Engineer: The target is a plasmid stabilization protein from Bacteroidota: MKYQIIWSDFSDQQLNEIFDYYSKKVNKRTATKIIQKILSEVIILEKTPFAGQIENTLTDRKISYRYLVCNSYKIIYSIIENEQLIRIADIFDTRQNPTKIEREK

The starting nanobody, numbered sequentially rather than by an antibody scheme, is: QVQLQESGGGLVQAGGSLRLSCAASGFTFSTAIMGWYRQAPGKEREFVAWIFLGNVKIYADSVKGRFTISRDNAKNTVYLQMNSLKPEDTAVYYCAREDLGDDNDYTYWGQGTQVTVSS

In silico complex, binder last:
Amino acid sequence: MKYQIIWSDFSDQQLNEIFDYYSKKVNKRTATKIIQKILSEVIILEKTPFAGQIENTLTDRKISYRYLVCNSYKIIYSIIENEQLIRIADIFDTRQNPTKIEREK
Amino acid sequence: QVQLQESGGGLVQAGGSLRLSCAASGFTFSTAIMGWYRQAPGKEREFVAWIFLGNVKIYADSVKGRFTISRDNAKNTVYLQMNSLKPEDTAVYYCAREDLGDDNDYTYWGQGTQVTVSS
């Protein structure tokens, strides 16, 4: 059974910000490799939607969130089972203040 | 043997639209990082857009909101839809495939297609 992955506008923005940051800090090659690695982890969810852990800091929300870890990044997602969809909601750098994970998705 | 062939260039008035195509062969297209660059006369070749696996897209600031990169894996073709064209967009546009290795990277280039935007 294969789920479809959709990206929220916010998660698309986070990917672009990650790319811009590493392009300027290091180079475009490094930025590209980081984006590719995040995408490679995300695409695994198509066949294993529940592989991520439950995000305990977001249990107050109406939506149940899960996460994967890719290097220093948490990839926050939700599962819409009746549509067989996975919505990527955020990509959060764990080296930042943990309260930023509570930002609107 | 990597081969990239651009098409769809031409002369267009400012504010107009144009769609570039790039037919690709000689590599696994569906997972490749494909992109567009451009080079105006007397200037260095500059990045325009990239498309990654999963159809994630990254654009140069100068074209955001006006240009859209896309690909059709069944046809091994990457596209650049260019809207709201400005005279500053006049350049030779190159299709590119990025080959990023552990210790090196290499860009494969097409032959280029001329885009001329008149005022």
């Amino acid at each position: 059974m294969k789920y479809q992955i959709i990206w929220s506008d916010f998660s698309d923005q986070q990917l672009n910000e990650i790319f811009d940051y590493y392009s300027k800090k290091v180079n475009k090659r490094t930025a590209t490799k980081i984006i590719q690695k995040i995408l490679s982890e995300v695409i695994i969810l198509e066949k294993t939607p529940f592989a991520g852990q439950i995000e305990n800091t977001l249990t107050d929300r109406k939506i149940s969130y899960r996460y994967l870890v890719c290097n220093s990044y948490k990839i926050i997602y939700s599962i819409i089972e009746n549509e067989q969809l996975i919505r990527i909601a955020d990509i959060f750098d764990t080296r930042q203040n943990p309260t930023k994970i509570e930002r609107e998705k | 043997q990597v081969q990239l062939q651009e098409s769809g260039g031409g002369l267009v008035q400012a504010g107009g639209s144009l769609r570039l195509s790039c037919a690709a062969s000689g590599f696994t297209f569906s997972t490749a990082i494909m992109g567009w660059y451009r080079q105006a006369p007397g200037k260095e070749r500059e990045f325009v857009a990239w498309i990654f696996l999963g159809n994630v897209k990254i654009y140069a600031d100068s074209v955001k909101g006006r240009f859209t990169i896309s690909r059709d894996n069944a046809k091994n073709t990457v596209y650049l839809q260019m809207n709201s064209l400005k005279p500053e967009d006049t350049a030779v546009y190159y299709c590119a495939r990025e080959d990023l290795g552990d210790d090196n990277d290499y860009t494969y280039w097409g032959q280029g297609t001329q885009v001329t935007v008149s005022s």

Analyst: All structures and binding effects here are computed predictions, not experimental measurements.

Engineer: True or false: changing binder leucine 53 to valine and leucine 100 to arginine favors binding.

Analyst: False; predicted binding weakens, so the start remains the baseline. Leu53 in CDR2 originally rests against target Leu39, and Leu100 in CDR3 against target Thr32. The variant has no reliable pose to show what replaces those contacts.

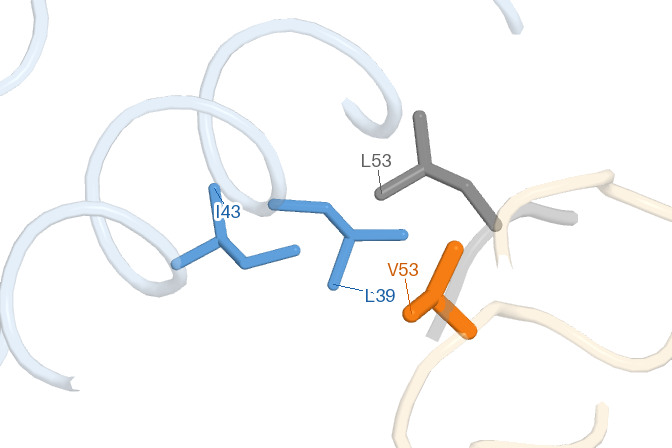
Leucine 53 to valine near target Leu39 and Ile43, with the old side chain gray, the new one orange and target residues blue. These views use one predicted model apiece and draw its polar contacts as dashes; the discussion ignores those that don't recur across predictions.

Engineer: Is leucine 53 to valine alone likely to gain or lose affinity?

Analyst: Likely neither; predicted affinity holds, and the baseline stays. The shorter valine still reaches target Leu39. That suggests the previous loss involves putting charged arginine at binder position 100.

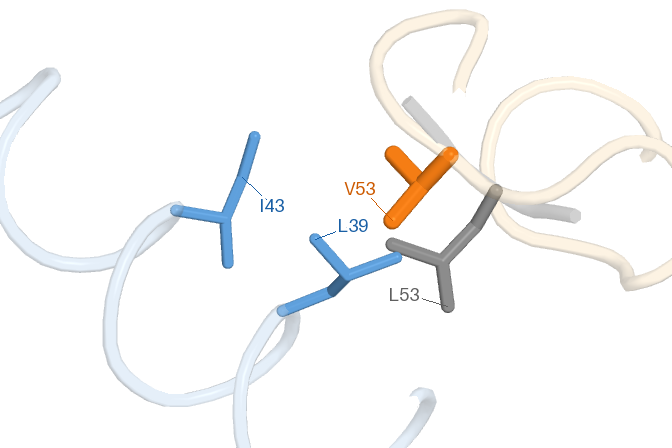
Leucine 53 to valine, with target Leu39 and Ile43.

Engineer: Imagine changing only isoleucine 33 to threonine and lysine 57 to serine. How does affinity compare?

Analyst: It is predicted to be higher, making this the baseline. In CDR1, Thr33 hydrogen-bonds to target Gln36, where isoleucine only packs. Position 57 grazes target Asn16 either way. Among other shifts, binder Trp50 trades contact with target Lys28 for a hydrogen bond to target Thr32. The new bonds may help, but this design cannot separate the changes.

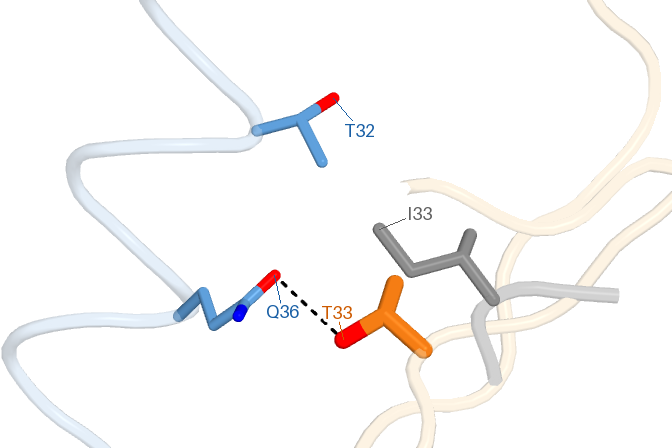
Isoleucine 33 to threonine, with target Thr32 and Gln36.

Engineer: How does leucine 53 to isoleucine compare with the baseline?

Analyst: It outperforms it in predicted affinity and is carried forward. Isoleucine keeps contact with target Leu39, whereas the baseline's leucine also reaches target Ile43, so the contacts do not explain the gain.

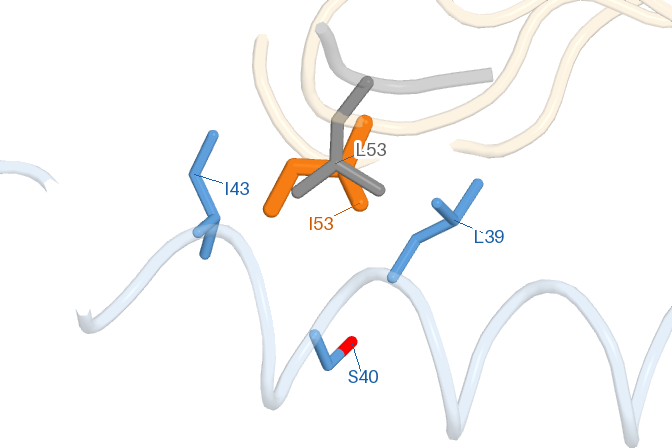
Leucine 53 to isoleucine, with target Leu39, Ser40 and Ile43.

Engineer: Would phenylalanine 52 to serine raise or lower binding?

Analyst: Lower it sharply, by prediction, so Phe52 stays. Its ring lies along a target helix, against Thr32, Ile35, Gln36 and Leu39. Small, polar serine probably cannot cover that surface, and no dependable pose emerges.

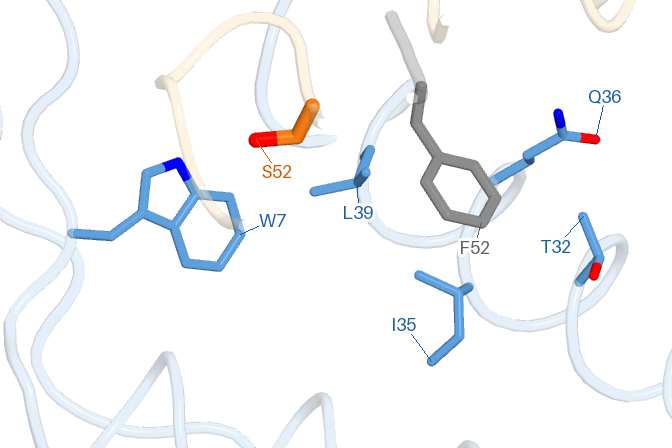
Phenylalanine 52 to serine, with target Thr32, Ile35, Gln36 and Leu39.

Engineer: True or false: phenylalanine 52 to tyrosine with glutamate 98 to glutamine favors binding.

Analyst: False; predicted binding is far weaker, and neither is kept. Binder Glu98 only brushes target Arg29 and Thr32, so the closely packed Phe52 seems the more sensitive position. The variant's placement is too uncertain to say more.

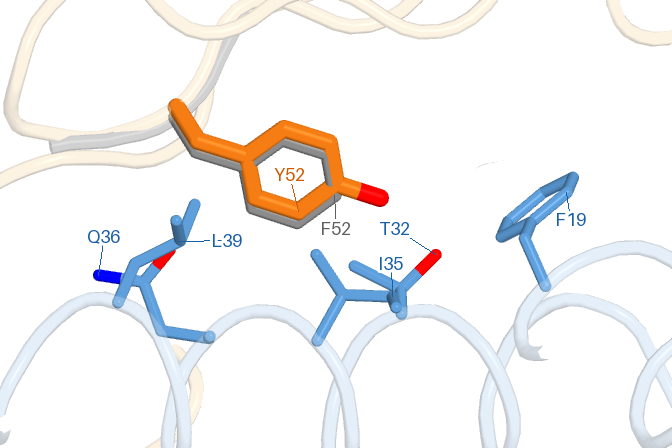
Phenylalanine 52 to tyrosine, with target Phe19, Thr32, Ile35, Gln36 and Leu39.

Engineer: Assess whether returning threonine 33 to isoleucine gains or loses affinity.

Analyst: It is expected to lose affinity, so Thr33 stays. Isoleucine touches target Thr32 and Gln36 but has no hydroxyl to bond with the latter. Binder Trp50 also loses its bond to target Thr32. This isolates a benefit from threonine, plausibly through those bonds.

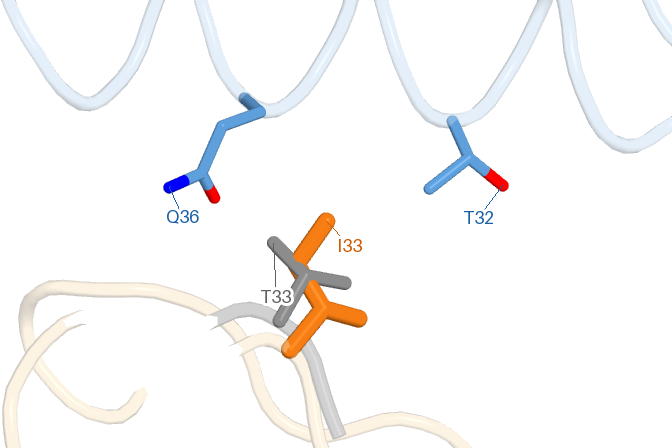
Threonine 33 to isoleucine, with target Thr32 and Gln36.

Engineer: Imagine phenylalanine 52 to tyrosine as the only difference. How does affinity compare?

Analyst: Computed affinity is much lower, and the baseline stands. Tyrosine keeps the ring's contacts and hydrogen-bonds to target Thr32, while binder Trp50 loses its bond to that residue and binder Leu100 leaves target Gln36. The added hydroxyl may disturb a close fit.

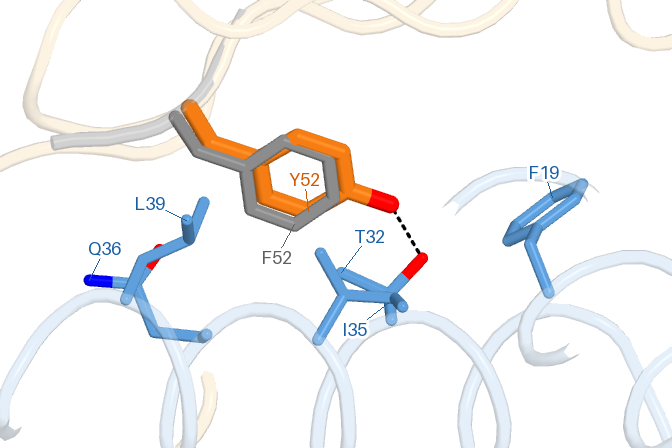
Phenylalanine 52 to tyrosine, with target Phe19, Thr32, Ile35, Gln36 and Leu39.

Engineer: How does phenylalanine 52 to asparagine with isoleucine 53 to methionine compare?

Analyst: It falls far short in predicted affinity and is dropped. Both original residues press against target Leu39, and the variant cannot be placed reliably. Losing the ring is a plausible cause, though methionine's share is unknown.

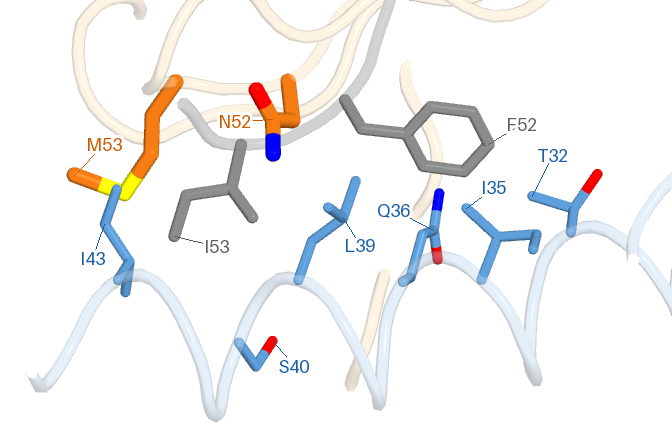
Phenylalanine 52 to asparagine and isoleucine 53 to methionine, with target Thr32, Ile35, Leu39 and Ile43.

Engineer: Would glycine 54 to leucine with glycine 101 to serine raise or lower binding?

Analyst: Raise it, the predictions say, and both enter the baseline. Gly54 scarcely reaches target Ile43. Leu54 nestles against target Ile5, Trp7, Val42 and Ile43, a hydrophobic patch spanning strand and helix, and adds a backbone hydrogen bond to that Trp7. Position 101 only skims target Lys33 before and after. Filling the patch is the likelier explanation, though neither change is isolated.

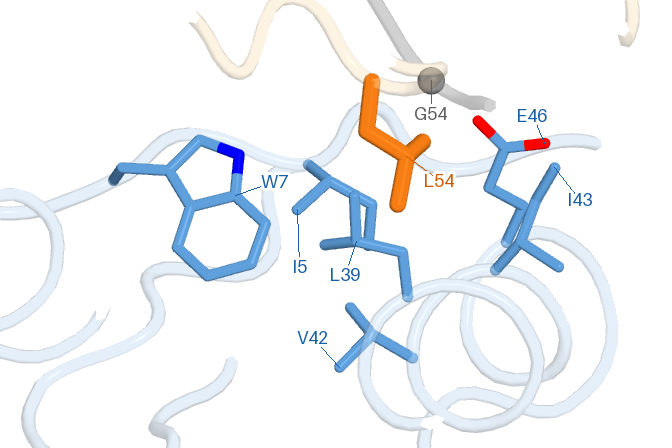
Glycine 54 to leucine, with target Ile5, Trp7, Val42 and Ile43.

Engineer: True or false: on this baseline, threonine 33 to isoleucine favors binding.

Analyst: False; it is predicted to disfavor binding, so threonine remains. Simple packing again replaces the hydrogen bond to target Gln36, and binder Trp50 again exchanges its bond to target Thr32 for contact with target Lys28.

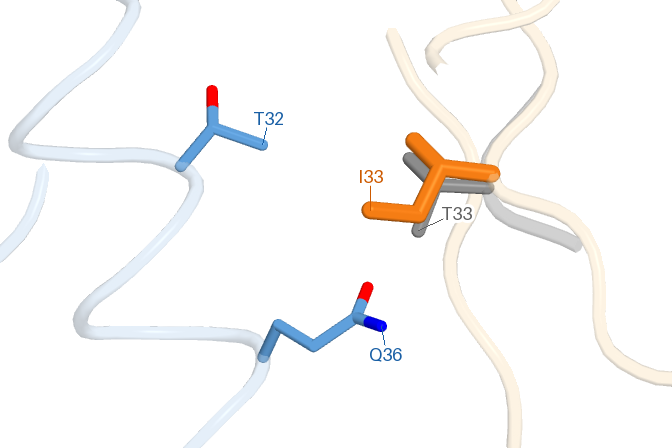
Threonine 33 to isoleucine, with target Thr32 and Gln36.

Engineer: Is phenylalanine 52 to valine with glutamate 98 to tryptophan likely to gain or lose affinity?

Analyst: A large loss is predicted, and neither is adopted. Binder Glu98 has no consistent target contact beforehand, and the variant has no trustworthy pose. Valine is hydrophobic but may be too small to replace the ring along the target helix; tryptophan could also contribute.

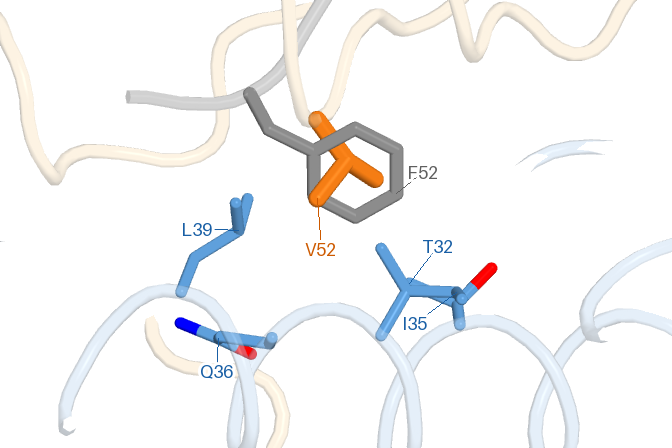
Phenylalanine 52 to valine, with target Thr32, Ile35, Gln36 and Leu39.

Engineer: Imagine threonine 33 to isoleucine together with tyrosine 106 to arginine. How does affinity compare?

Analyst: Modelled affinity is roughly unchanged, so the baseline stays. The bonds to target Gln36 and Thr32 disappear again. However, Arg106 makes a backbone hydrogen bond to target Arg29, where tyrosine has no lasting contact, and binder Asp99 gains one too. Since isoleucine alone does worse, arginine appears to compensate, perhaps through these bonds.

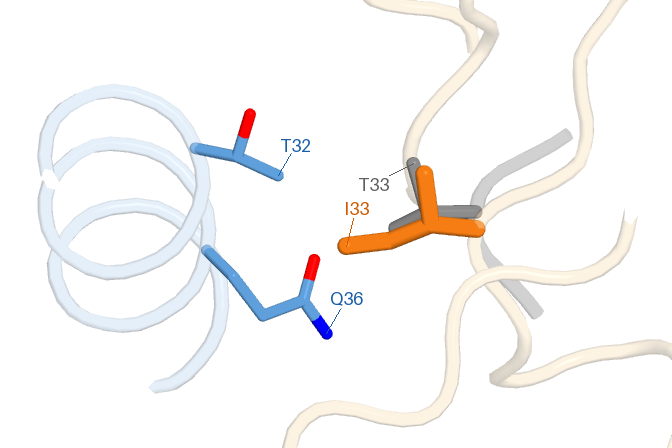
Threonine 33 to isoleucine, with target Thr32 and Gln36.

Engineer: How does threonine 33 to histidine with serine 57 to glutamine compare?

Analyst: It falls short in predicted affinity and is set aside. Histidine touches target Gln36 without hydrogen bonding, and binder Trp50 loses both its packing against target Phe19 and its bond to target Thr32. Position 57 still just grazes target Asn16. Polarity alone may not suffice at 33, though the changes are not separated.

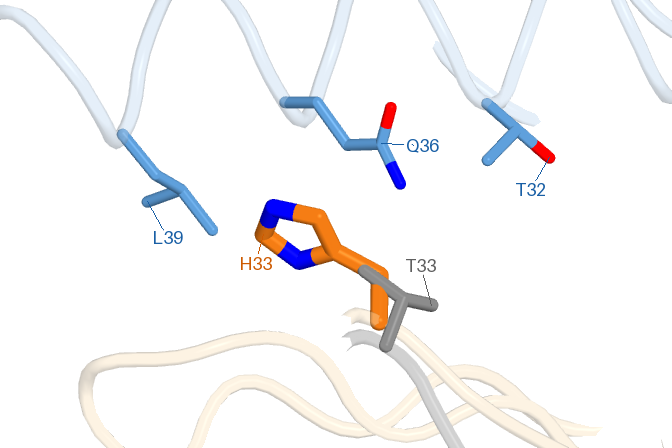
Threonine 33 to histidine, with target Thr32, Gln36 and Leu39.

Engineer: Would isoleucine 53 to leucine with isoleucine 58 to glutamine raise or lower binding?

Analyst: Lower it greatly, by prediction, so both isoleucines stay. Leu53 keeps target Leu39 but trades target Ile43 for Gln36 and Ser40. Gln58 keeps target Phe19 and bonds to target Asn16. Meanwhile, binder Leu54 loses its hold on target Trp7, and binder Trp50 its bond to target Thr32, suggesting that CDR2 sits less well overall.

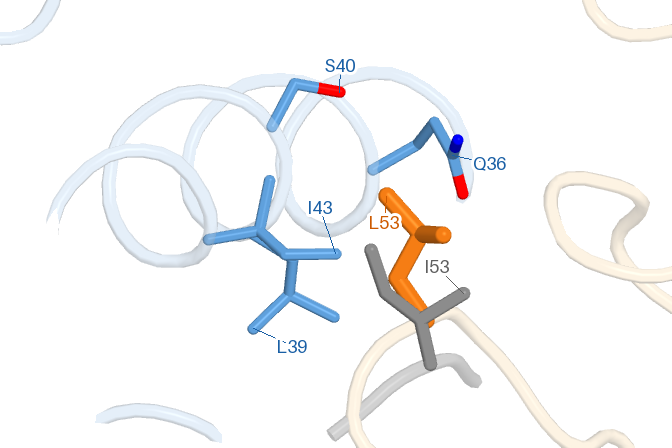
Isoleucine 53 to leucine, with target Gln36, Leu39, Ser40 and Ile43.

Engineer: True or false: isoleucine 58 to tyrosine with glutamate 98 to tryptophan favors binding.

Analyst: False; expected binding declines, and the baseline holds. Tyr58 retains target Phe19, adds target Leu15, Asn16 and Ile35, and bonds to that leucine's backbone. Trp98 newly reaches target Arg29 and Thr32. But binder Phe47 loses target Phe19, and binder Leu100 loses target Arg29, so the larger rings may displace useful neighbors.

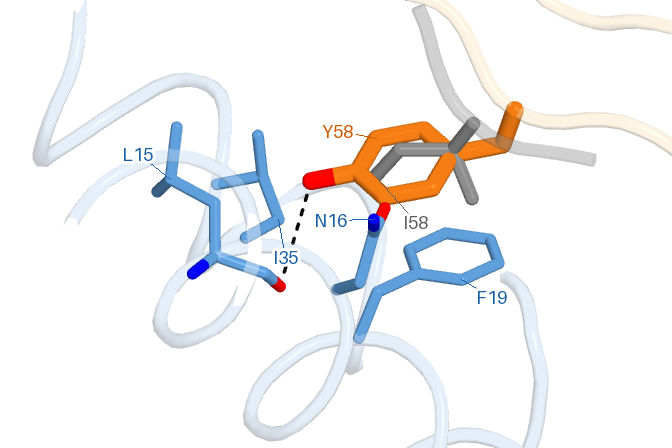
Isoleucine 58 to tyrosine, with target Leu15, Asn16, Phe19 and Ile35.

Engineer: Assess whether serine 57 to threonine gains or loses affinity.

Analyst: Likely neither; computed affinity holds, and serine stays. Both barely reach target Asn16, so the extra methyl group probably has little to act on.

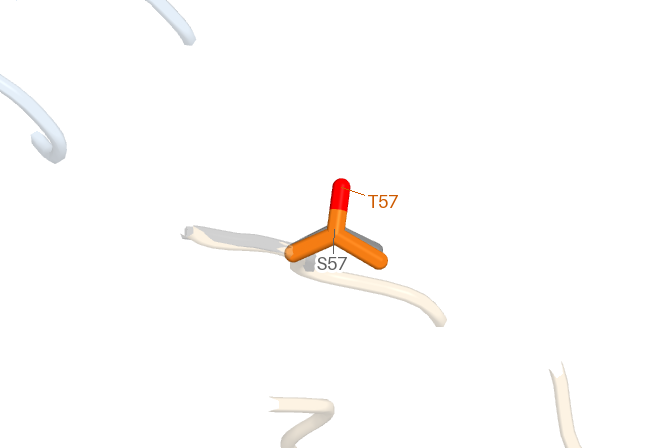
Serine 57 to threonine, with no target residue close enough to draw.

Engineer: Imagine tryptophan 50 to histidine with glutamate 98 to valine. How does affinity compare?

Analyst: Predicted affinity is comparable, leaving the baseline in place. Histidine gives up target Phe19 but packs against target Thr32 and preserves the hydrogen bond to it, which may be enough. Neither residue at 98 steadily engages the target.

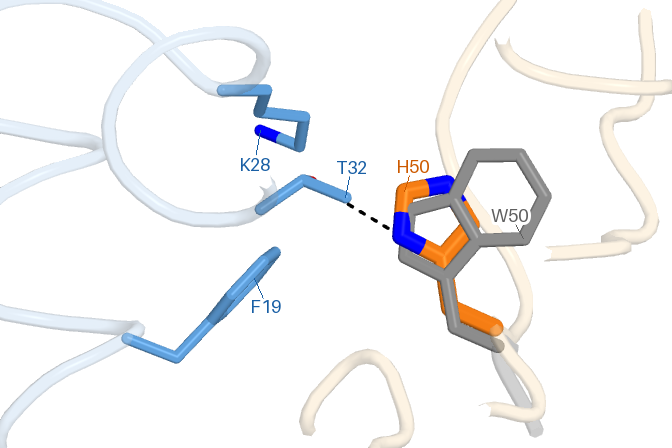
Tryptophan 50 to histidine, with target Phe19, Lys28 and Thr32.

Engineer: Which design is best overall?

Analyst: The one carrying Thr33, Ile53, Leu54, Ser57 and Ser101, predicted to bind far better than the start: QVQLQESGGGLVQAGGSLRLSCAASGFTFSTATMGWYRQAPGKEREFVAWIFILNVSIYADSVKGRFTISRDNAKNTVYLQMNSLKPEDTAVYYCAREDLSDDNDYTYWGQGTQVTVSS

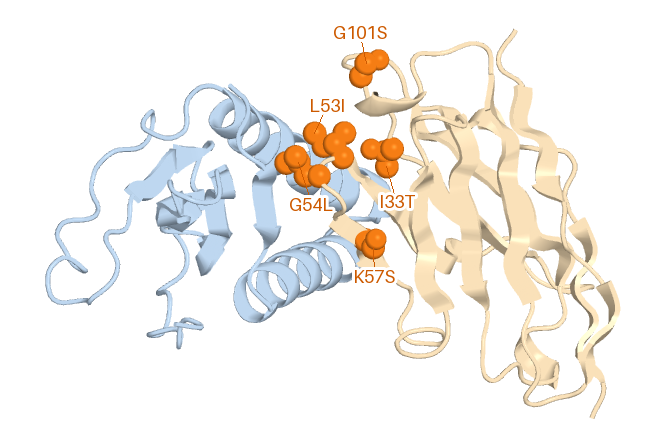
The final complex, with the target pale blue, the binder pale orange and side chains that differ from the start as orange spheres.

Engineer: What does this target want from a binder?

Analyst: The predictions favor a hydrophobic CDR2. That means phenylalanine at 52 along the target helix from Thr32 to Leu39, isoleucine over leucine at 53, and probably leucine at 54 in the patch around target Trp7. Binder Val56 and Ile58 extend that surface to target Leu15 and Phe19.

They also favor particular hydrogen bonds, from threonine at 33 to target Gln36 and apparently from tryptophan or histidine at 50 to target Thr32. Leucine seems preferable to arginine at 100, near the positively charged target Arg29 and Lys33, while peripheral position 57 accepts serine or threonine.

The predictions argue against replacing Phe52, even with tyrosine, and against the paired changes that replace Ile58. Added contacts do not reliably help when neighboring residues lose theirs.